# Side-chain swaps in a minibinder against an Ilumatobacter ferredoxin domain protein

The starting design was a helical minibinder of 94 residues, directed at a (2Fe-2S) ferredoxin domain-containing protein from Ilumatobacter. It had no reliably predicted position on that target. All structures and binding changes here came from a model's assessment of each variant's interface, and none was measured.

Target sequence: MADRRHLPVASAGAASDRPSVALCVGKDCRKRCEFAKVRKMLALNCDLVELKCVGLCNGPVVVTDLDANVPDVYSKLRSKSDRRLLRARVSGDSRARKKLADKRVARKSVLNVISRRLQRVA

Starting binder: MDEILEMLRALEKATRSFNRRRFARRMIRFLERGASERALEAVLAYAEAYESGNMSAREAFRRIERIDFRGKSRFPERLLRRIRRFLRRIARRQ

This is the structural model for those sequences.
């Protein structure tokens, strides 16, 4: 019996197969000089969702793995190295996830605000 | 109409795709609150382009934000058939 689950469908590589990623586009985040470079990289590599202000003043702020139960939140993505690691991270590189650990937001109050903002996007 | 809403609610609940869920929610909102035929047809066209890989979610939702939602119309059967066909196709991919 042919395994049809493994056959590529012409539309199987569509946008739904690209990682869904959110970027804060609030005023405090947009003021950062790195913001435009981060947005451009994400737009080229991901299904980008733009979130209004999330109340975190340490931009740029990016949420990865939107389709996962527990998405990762990164802040302070200010260097070229941060952007390179973020690009690898959104492409599924687990080593990049480890290298970005110091940029990952762990504070539950911030994660809850971001979760509520994501629920409102529609 | 009620069948389409039921299909959209099932899709919203079942999908693991953030942006596919957003499209389902927007169509539900339009169908429940009323929208012009032109507005609903545009949202469907953007959803089709997104799902076929011809438009990013960012671009699709940027265009959707510009749609004037005002107006209420009875939707023609051809539009309802197109929506139903699209939703059946998406359901097979899940």
């Amino acid at each position: 019996m042919a395994d049809r689950r493994h056959l590529p469908v012409a539309s199987a590589g569509a946008a739904s197969d690209r990682p869904s990623v959110a970027l804060c586009v609030g005023k405090d985040c947009r003021k950062r000089c790195e913001f435009a470079k981060v947005r451009k990289m994400l737009a080229l590599n991901c299904d980008l969702v733009e979130l209004k202000c999330v109340g975190l003043c340490n931009g740029p702020v990016v949420v990865t793995d939107l389709d996962a139960n527990v998405p990762d939140v990164y802040s302070k993505l200010r260097s070229k190295s941060d952007r390179r690691l973020l690009r690898a991270r959104v492409s599924g590189d687990s080593r990049a996830r480890k290298k970005l650990a110091d940029k990952r937001v762990a504070r539950k109050s911030v994660l809850n605000v971001i979760s509520r903002r994501l629920q409102r996007v529609a | 109409m009620d069948e389409i809403l039921e299909m959209l609610r099932a899709l919203e609940k079942a999908t693991r795709s953030f942006n596919r869920r957003r499209f389902a929610r927007r169509m539900i909102r339009f169908l429940e609150r009323g929208a012009s035929e032109r507005a609903l047809e545009a949202v469907l066209a953007y959803a089709e382009a997104y799902e076929s890989g011809n438009m990013s979610a960012r671009e699709a939702f940027r265009r959707i934000e510009r749609i004037d939602f005002r107006g209420k119309s009875r939707f023609p059967e051809r539009l309802l058939r197109r929506i139903r066909r699209f939703l059946r196709r998406i359901a097979r991919r899940q």

Each step made one or more swaps in the template, meaning the best design up to that point.

## Step 1: R16→N and F18→V

Binder R16 sat in a loop and F18 in helix 2, and neither had identifiable target partners. As long as R16→N and F18→V were included, the binder was predicted to underperform the template.

The variant's placement was also uncertain. Losing a positive charge or shrinking a hydrophobic side chain could have been responsible, but the two effects could not be separated.

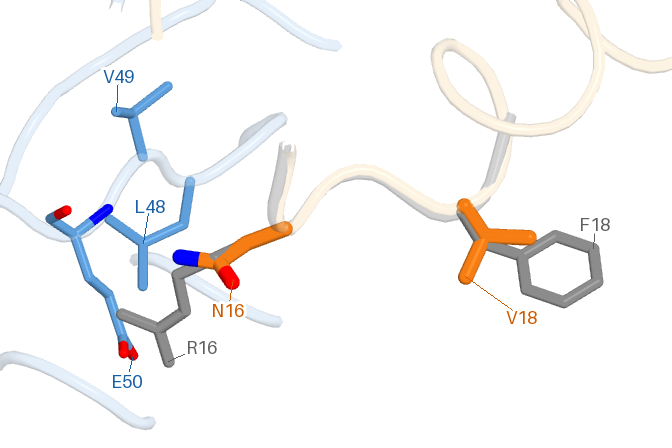
R16→N and F18→V near target L48, V49 and E50, with the old binder overlaid on the new pose (old side chains gray, new ones orange, target residues blue). Each close-up shows one of several predicted models, with close polar atoms joined by dashes; some don't hold up in repeat predictions, and the text doesn't count them.

## Step 2: R22→P

Proline replaced binder R22, a helix 2 residue whose contacts were unresolved. Swapped into the template, R22→P impaired predicted binding.

No dependable pose emerged. Proline lacks the backbone NH that a helix uses for hydrogen bonding, although simply losing the arginine may have been enough to matter.

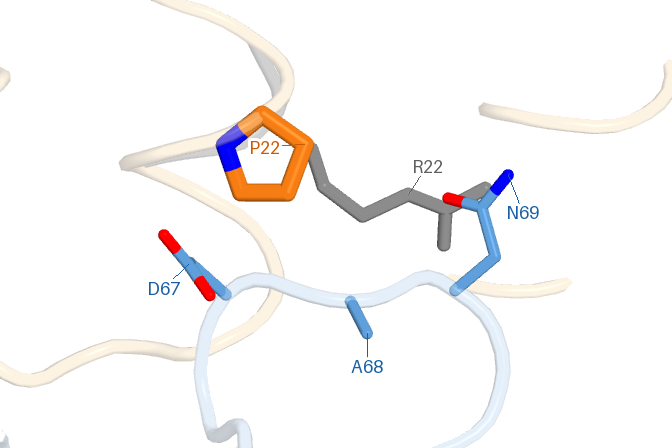
R22→P with target D67, A68 and N69, the old binder superposed on the new pose.

## Step 3: R20→V and A57→D

Binder R20 in helix 2 and A57 in helix 4 had no assignable contacts. With R20→V and A57→D in place, the target was engaged worse in the model than by the template.

The complex remained ill defined. Both swaps made the binder less positive and introduced residues less suited to helices, so either could have contributed.

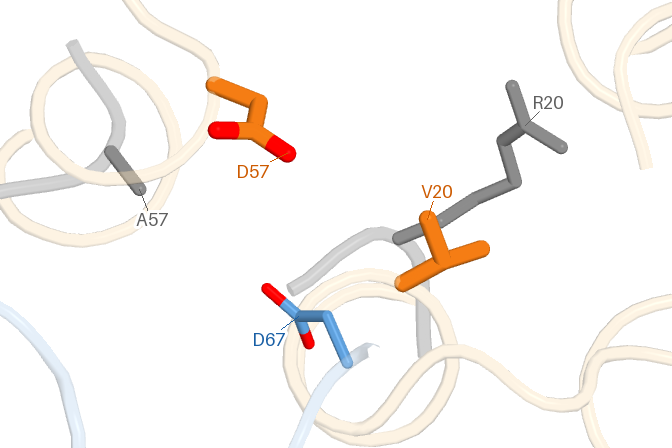
R20→V and A57→D with target D67, the old binder overlaid on the new pose.

## Step 4: N19→G

This swap removed the amide side chain of binder N19, in helix 2, whose partners were unknown. The N19→G variant's affinity was estimated to be lower than the template's.

Its contacts could not be established either. Glycine offers no side-chain hydrogen bonds and loosens helices, both plausible costs.

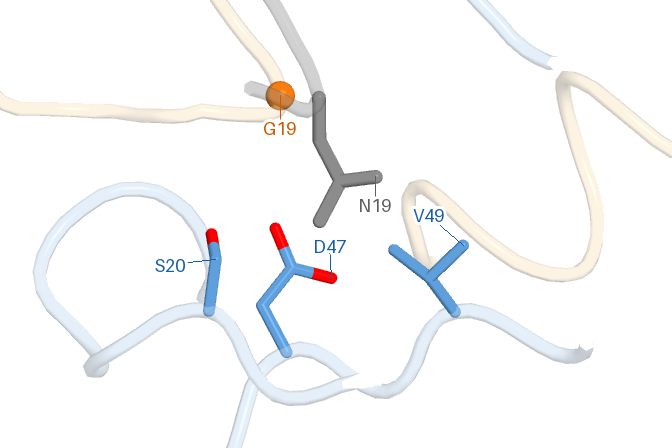
N19→G beside target S20, D47 and V49.

## Step 5: Y50→D

Binder Y50 lay in helix 3, with no settled position against the target. Once Y50→D was introduced, the modelled interaction weakened relative to the template.

There was no trustworthy pose to explain this. A short, charged aspartate may have been unable to replace tyrosine's broad ring and far-reaching hydroxyl.

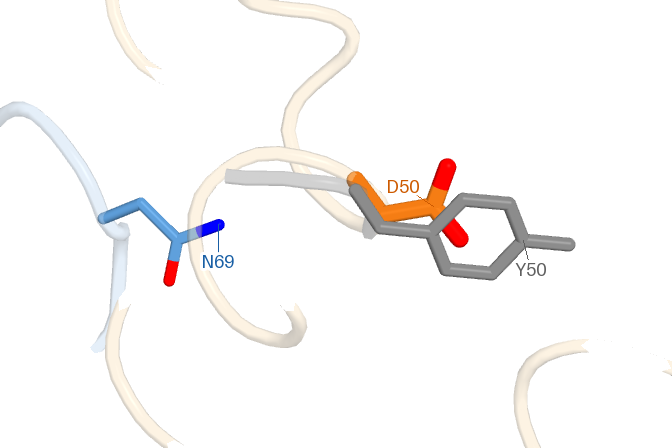
Y50→D with target N69, the old binder aligned to the new pose.

## Step 6: F18→Y and N19→R

These neighbors in binder helix 2, both without defined contacts, gained a hydroxyl and a long cationic side chain, respectively. When it came to F18→Y with N19→R, predicted binding got worse than the template's.

The docking stayed uncertain. Added polarity at 18, added bulk and charge at 19, or both may have been unfavorable.

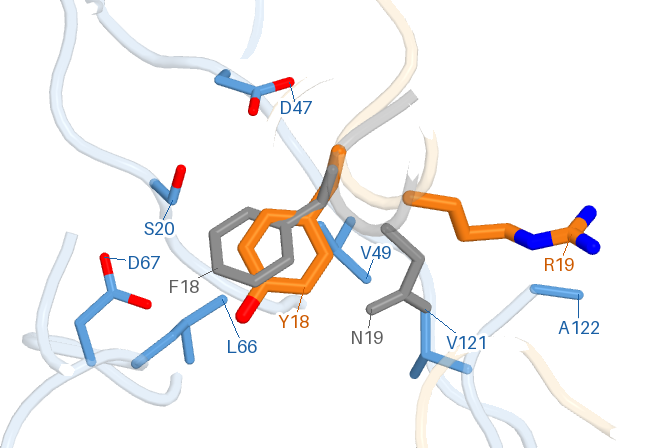
F18→Y and N19→R amid target S20, D47, V49, L66, D67, V121 and A122, the old binder overlaid on the new pose.

## Step 7: R25→Y and S52→Y

Tyrosines replaced binder R25 in helix 2 and S52 in helix 3, neither of which had known partners. As long as both swaps were included, the binder was expected to underperform the template.

Aromatic rings can supply packing surface, but these produced no reliable pose, and the cause of the decline remained open.

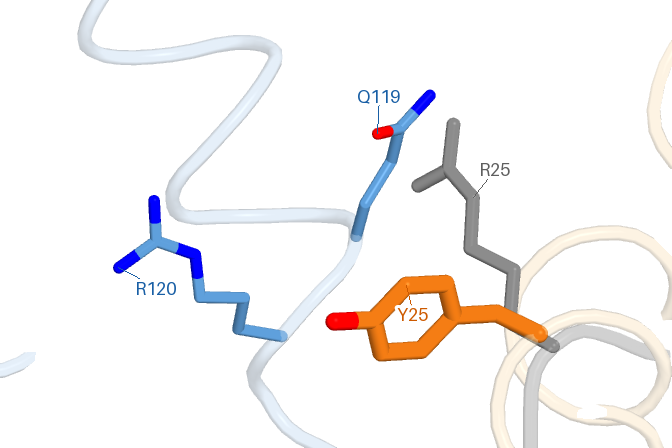
R25→Y near target Q119 and R120, the old binder superposed on the new pose.

## Step 8: R22→F

Binder R22, still unplaced against the target, became an aromatic residue. Swapped into the template, R22→F impaired computed binding.

The new contacts were uncertain. Phenylalanine fits a helix far better than proline does, so the shared outcome suggested that arginine itself contributed something.

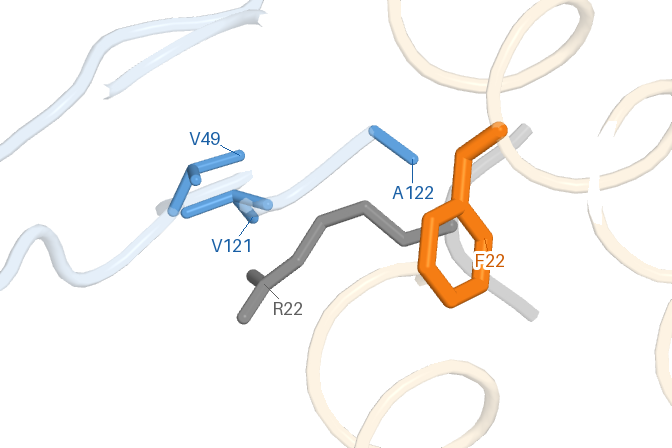
R22→F beside target V49, V121 and A122.

## Step 9: R22→M

The same binder arginine gave way to methionine, which is long and flexible but uncharged. With R22→M in place, the target was predicted to be engaged worse than by the template.

Again the binder found no clear position. Length alone seemed insufficient, pointing to a role for arginine's charge or hydrogen-bond donors.

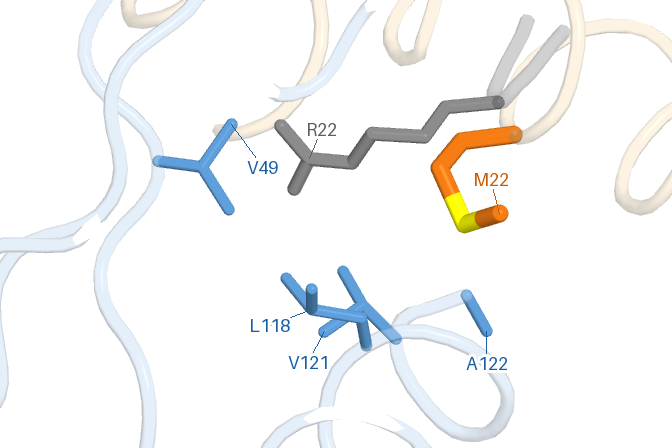
R22→M beside target V49, L118, V121 and A122.

## Step 10: N19→Y and A57→R

Binder N19 in helix 2 and A57 in helix 4, both lacking established contacts, received much larger side chains. This variant's affinity was estimated to be lower than the template's.

Crowding was one possible cause, but without a credible pose it could not be traced to either swap.

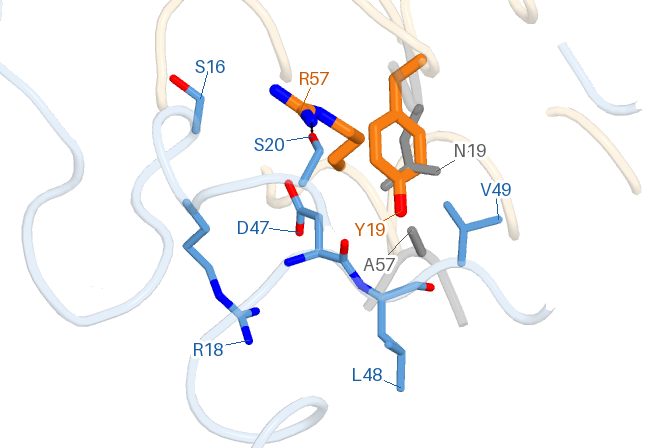
N19→Y and A57→R with target S16, R18, S20, D47, L48 and V49.

## Step 11: F18→L and R26→L

Leucines replaced binder F18 and R26, helix 2 residues with undetermined partners. Once the pair was introduced, the computed interaction weakened compared with the template.

The placement remained doubtful. Leucine favors helices, so the loss of the ring or of the charge seemed a likelier cause than a disrupted backbone.

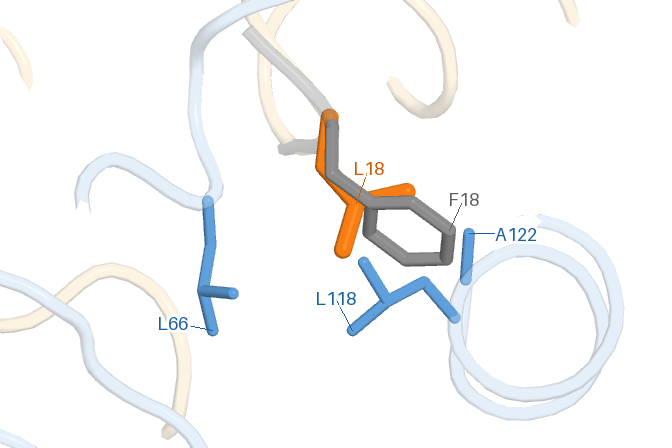
F18→L near target L66, L118 and A122, the old binder aligned to the new pose.

## Step 12: N19→D

Binder N19, its contacts still undefined, exchanged its amide for a similarly sized carboxylate. In the case of N19→D, modelled binding got worse than the template's.

No firm contacts emerged. Because the shape hardly changed, the negative charge or the lost hydrogen-bond donor was the probable cost.

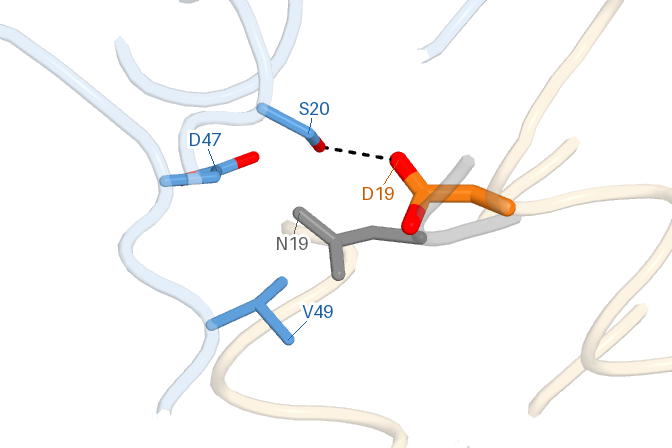
N19→D beside target S20, D47 and V49.

## Step 13: N54→E

Binder N54 lay in the loop between helices 3 and 4, with no identifiable target partner. As long as N54→E was included, the binder was predicted to outbind the template.

The complex now had a defined pose, yet E54 made no consistent target contact. The gain may have been indirect, perhaps through loop conformation or overall charge. N54→E was carried forward into the template.

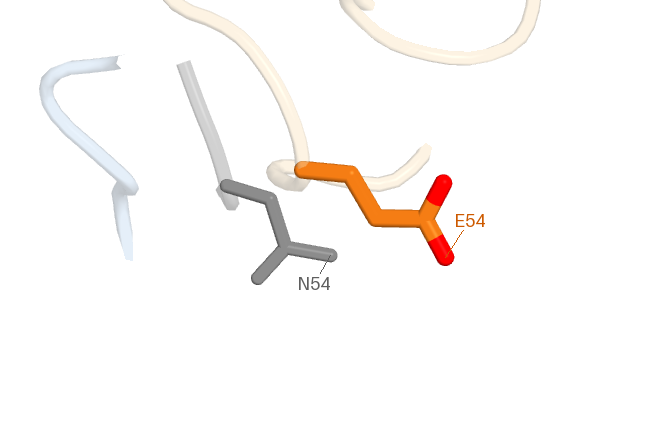
N54→E, with no target residue close enough to draw.

## Step 14: R58→A

Binder R58, in helix 4, rested against target E50 and formed a salt bridge with it, while also lying near the positively charged target R39. Swapped into the template, R58→A greatly boosted predicted binding.

A58 still touched target E50, and the binder shifted position. Binder R62 gained a salt bridge with E50, and binder R26 gained a hydrogen bond to the backbone of target V121. Alanine probably relieved repulsion from R39 while letting an arginine one helical turn away take over the pairing. A salt bridge therefore had to be judged together with its surrounding charges. R58→A joined N54→E in the template.

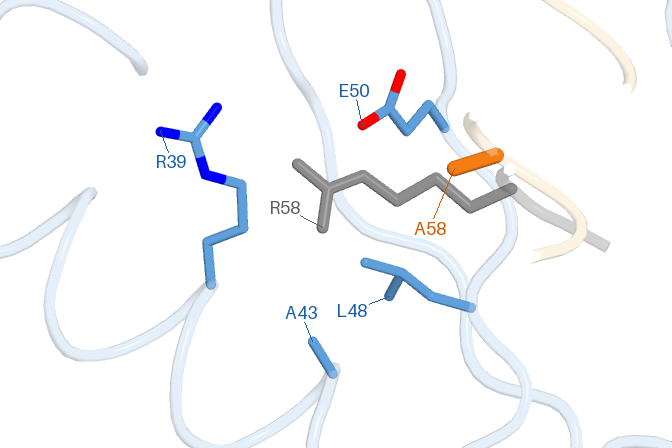
R58→A with target R39, A43, L48 and E50.

## Step 15: A24→L and F30→I

Binder A24 and F30 lay in helix 2, and neither touched the target consistently. With A24→L and F30→I in place, the target was engaged better in the model than by the template.

The new side chains also lacked persistent target contacts. Elsewhere, binder E65 gained a salt bridge with target K52, while binder R26 lost its hydrogen bonds to the backbone of target V121 and A122. Altered packing within the binder may have adjusted how its helices met the target. Neither swap could be credited alone, and both entered the template.

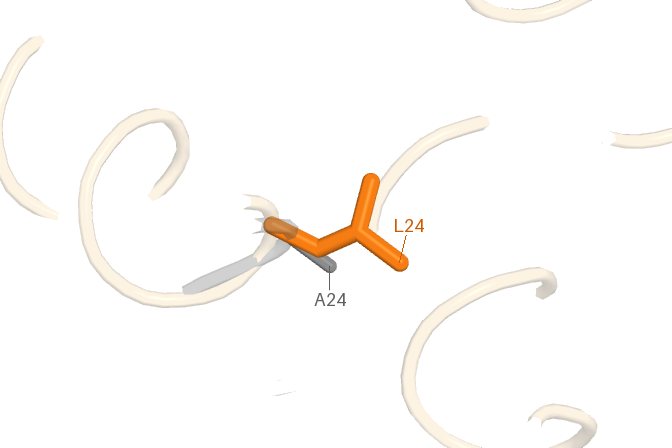
A24→L, with no target residue near enough to show.

## Step 16: N19→Y

In this template, binder N19 lay against target D47 and hydrogen-bonded both to it and to the backbone of target L48. The N19→Y variant's affinity was estimated to be far lower than the template's.

The binder could no longer be placed reliably. Asparagine's compact amide can both donate and accept hydrogen bonds along a strand, and tyrosine was probably too large to reproduce that geometry. The swap was not kept.

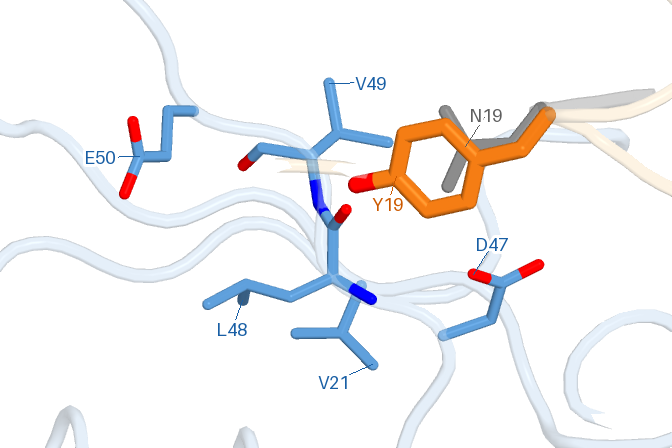
N19→Y with target V21, D47, L48, V49 and E50, the variant overlaid on the earlier design's pose.

## The best design overall

The design from step 15, carrying A24→L, F30→I, N54→E and R58→A, ranked highest. Its predicted binding was far better than the starting design's, and its interface was modelled with confidence.

Final binder: MDEILEMLRALEKATRSFNRRRFLRRMIRILERGASERALEAVLAYAEAYESGEMSAAEAFRRIERIDFRGKSRFPERLLRRIRRFLRRIARRQ

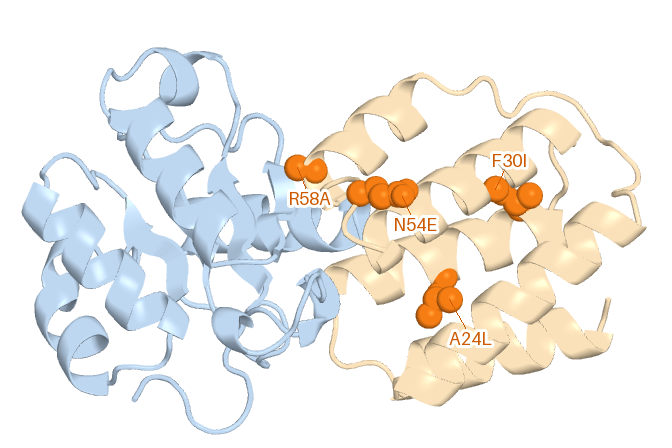
The whole final complex, with the target pale blue, the binder pale orange and side chains that differ from the start as orange spheres.

## What this target wants from a binder

The predictions favored a small, neutral amide at binder position 19, facing target D47 and the L48 backbone. Glycine, aspartate and tyrosine each lowered predicted binding, aspartate plausibly because D47 repelled it. Binder Y50 also hydrogen-bonded to D47 and lay against target A15, S16 and D47, a job suited to a ring with a polar tip. Nearby, binder S17 touched target S16, and binder R20 hydrogen-bonded to it.

Binder F18 supplied a large hydrophobic surface to target V49, L66, V121 and A122. Every variant replacing it ranked lower, although each also carried another swap. Binder R22 nestled against V121 and A122 and hydrogen-bonded to the V121 backbone, a bond that proline, phenylalanine and methionine side chains cannot make. Binder R21 added a salt bridge with target D67.

On binder helix 4, the predictions favored a small, uncharged residue at 58, with R62 pairing with target E50 and E65 with target K52. R62 also lay near target R39, so positive charge in that area was tolerated, apparently depending on placement. Away from direct contact, they favored glutamate at 54 and the L24 and I30 pair.

The choices to avoid, by these predictions, were arginine at binder position 58, aspartate at 50, nonpolar residues at 22, and replacement of the amide at 19.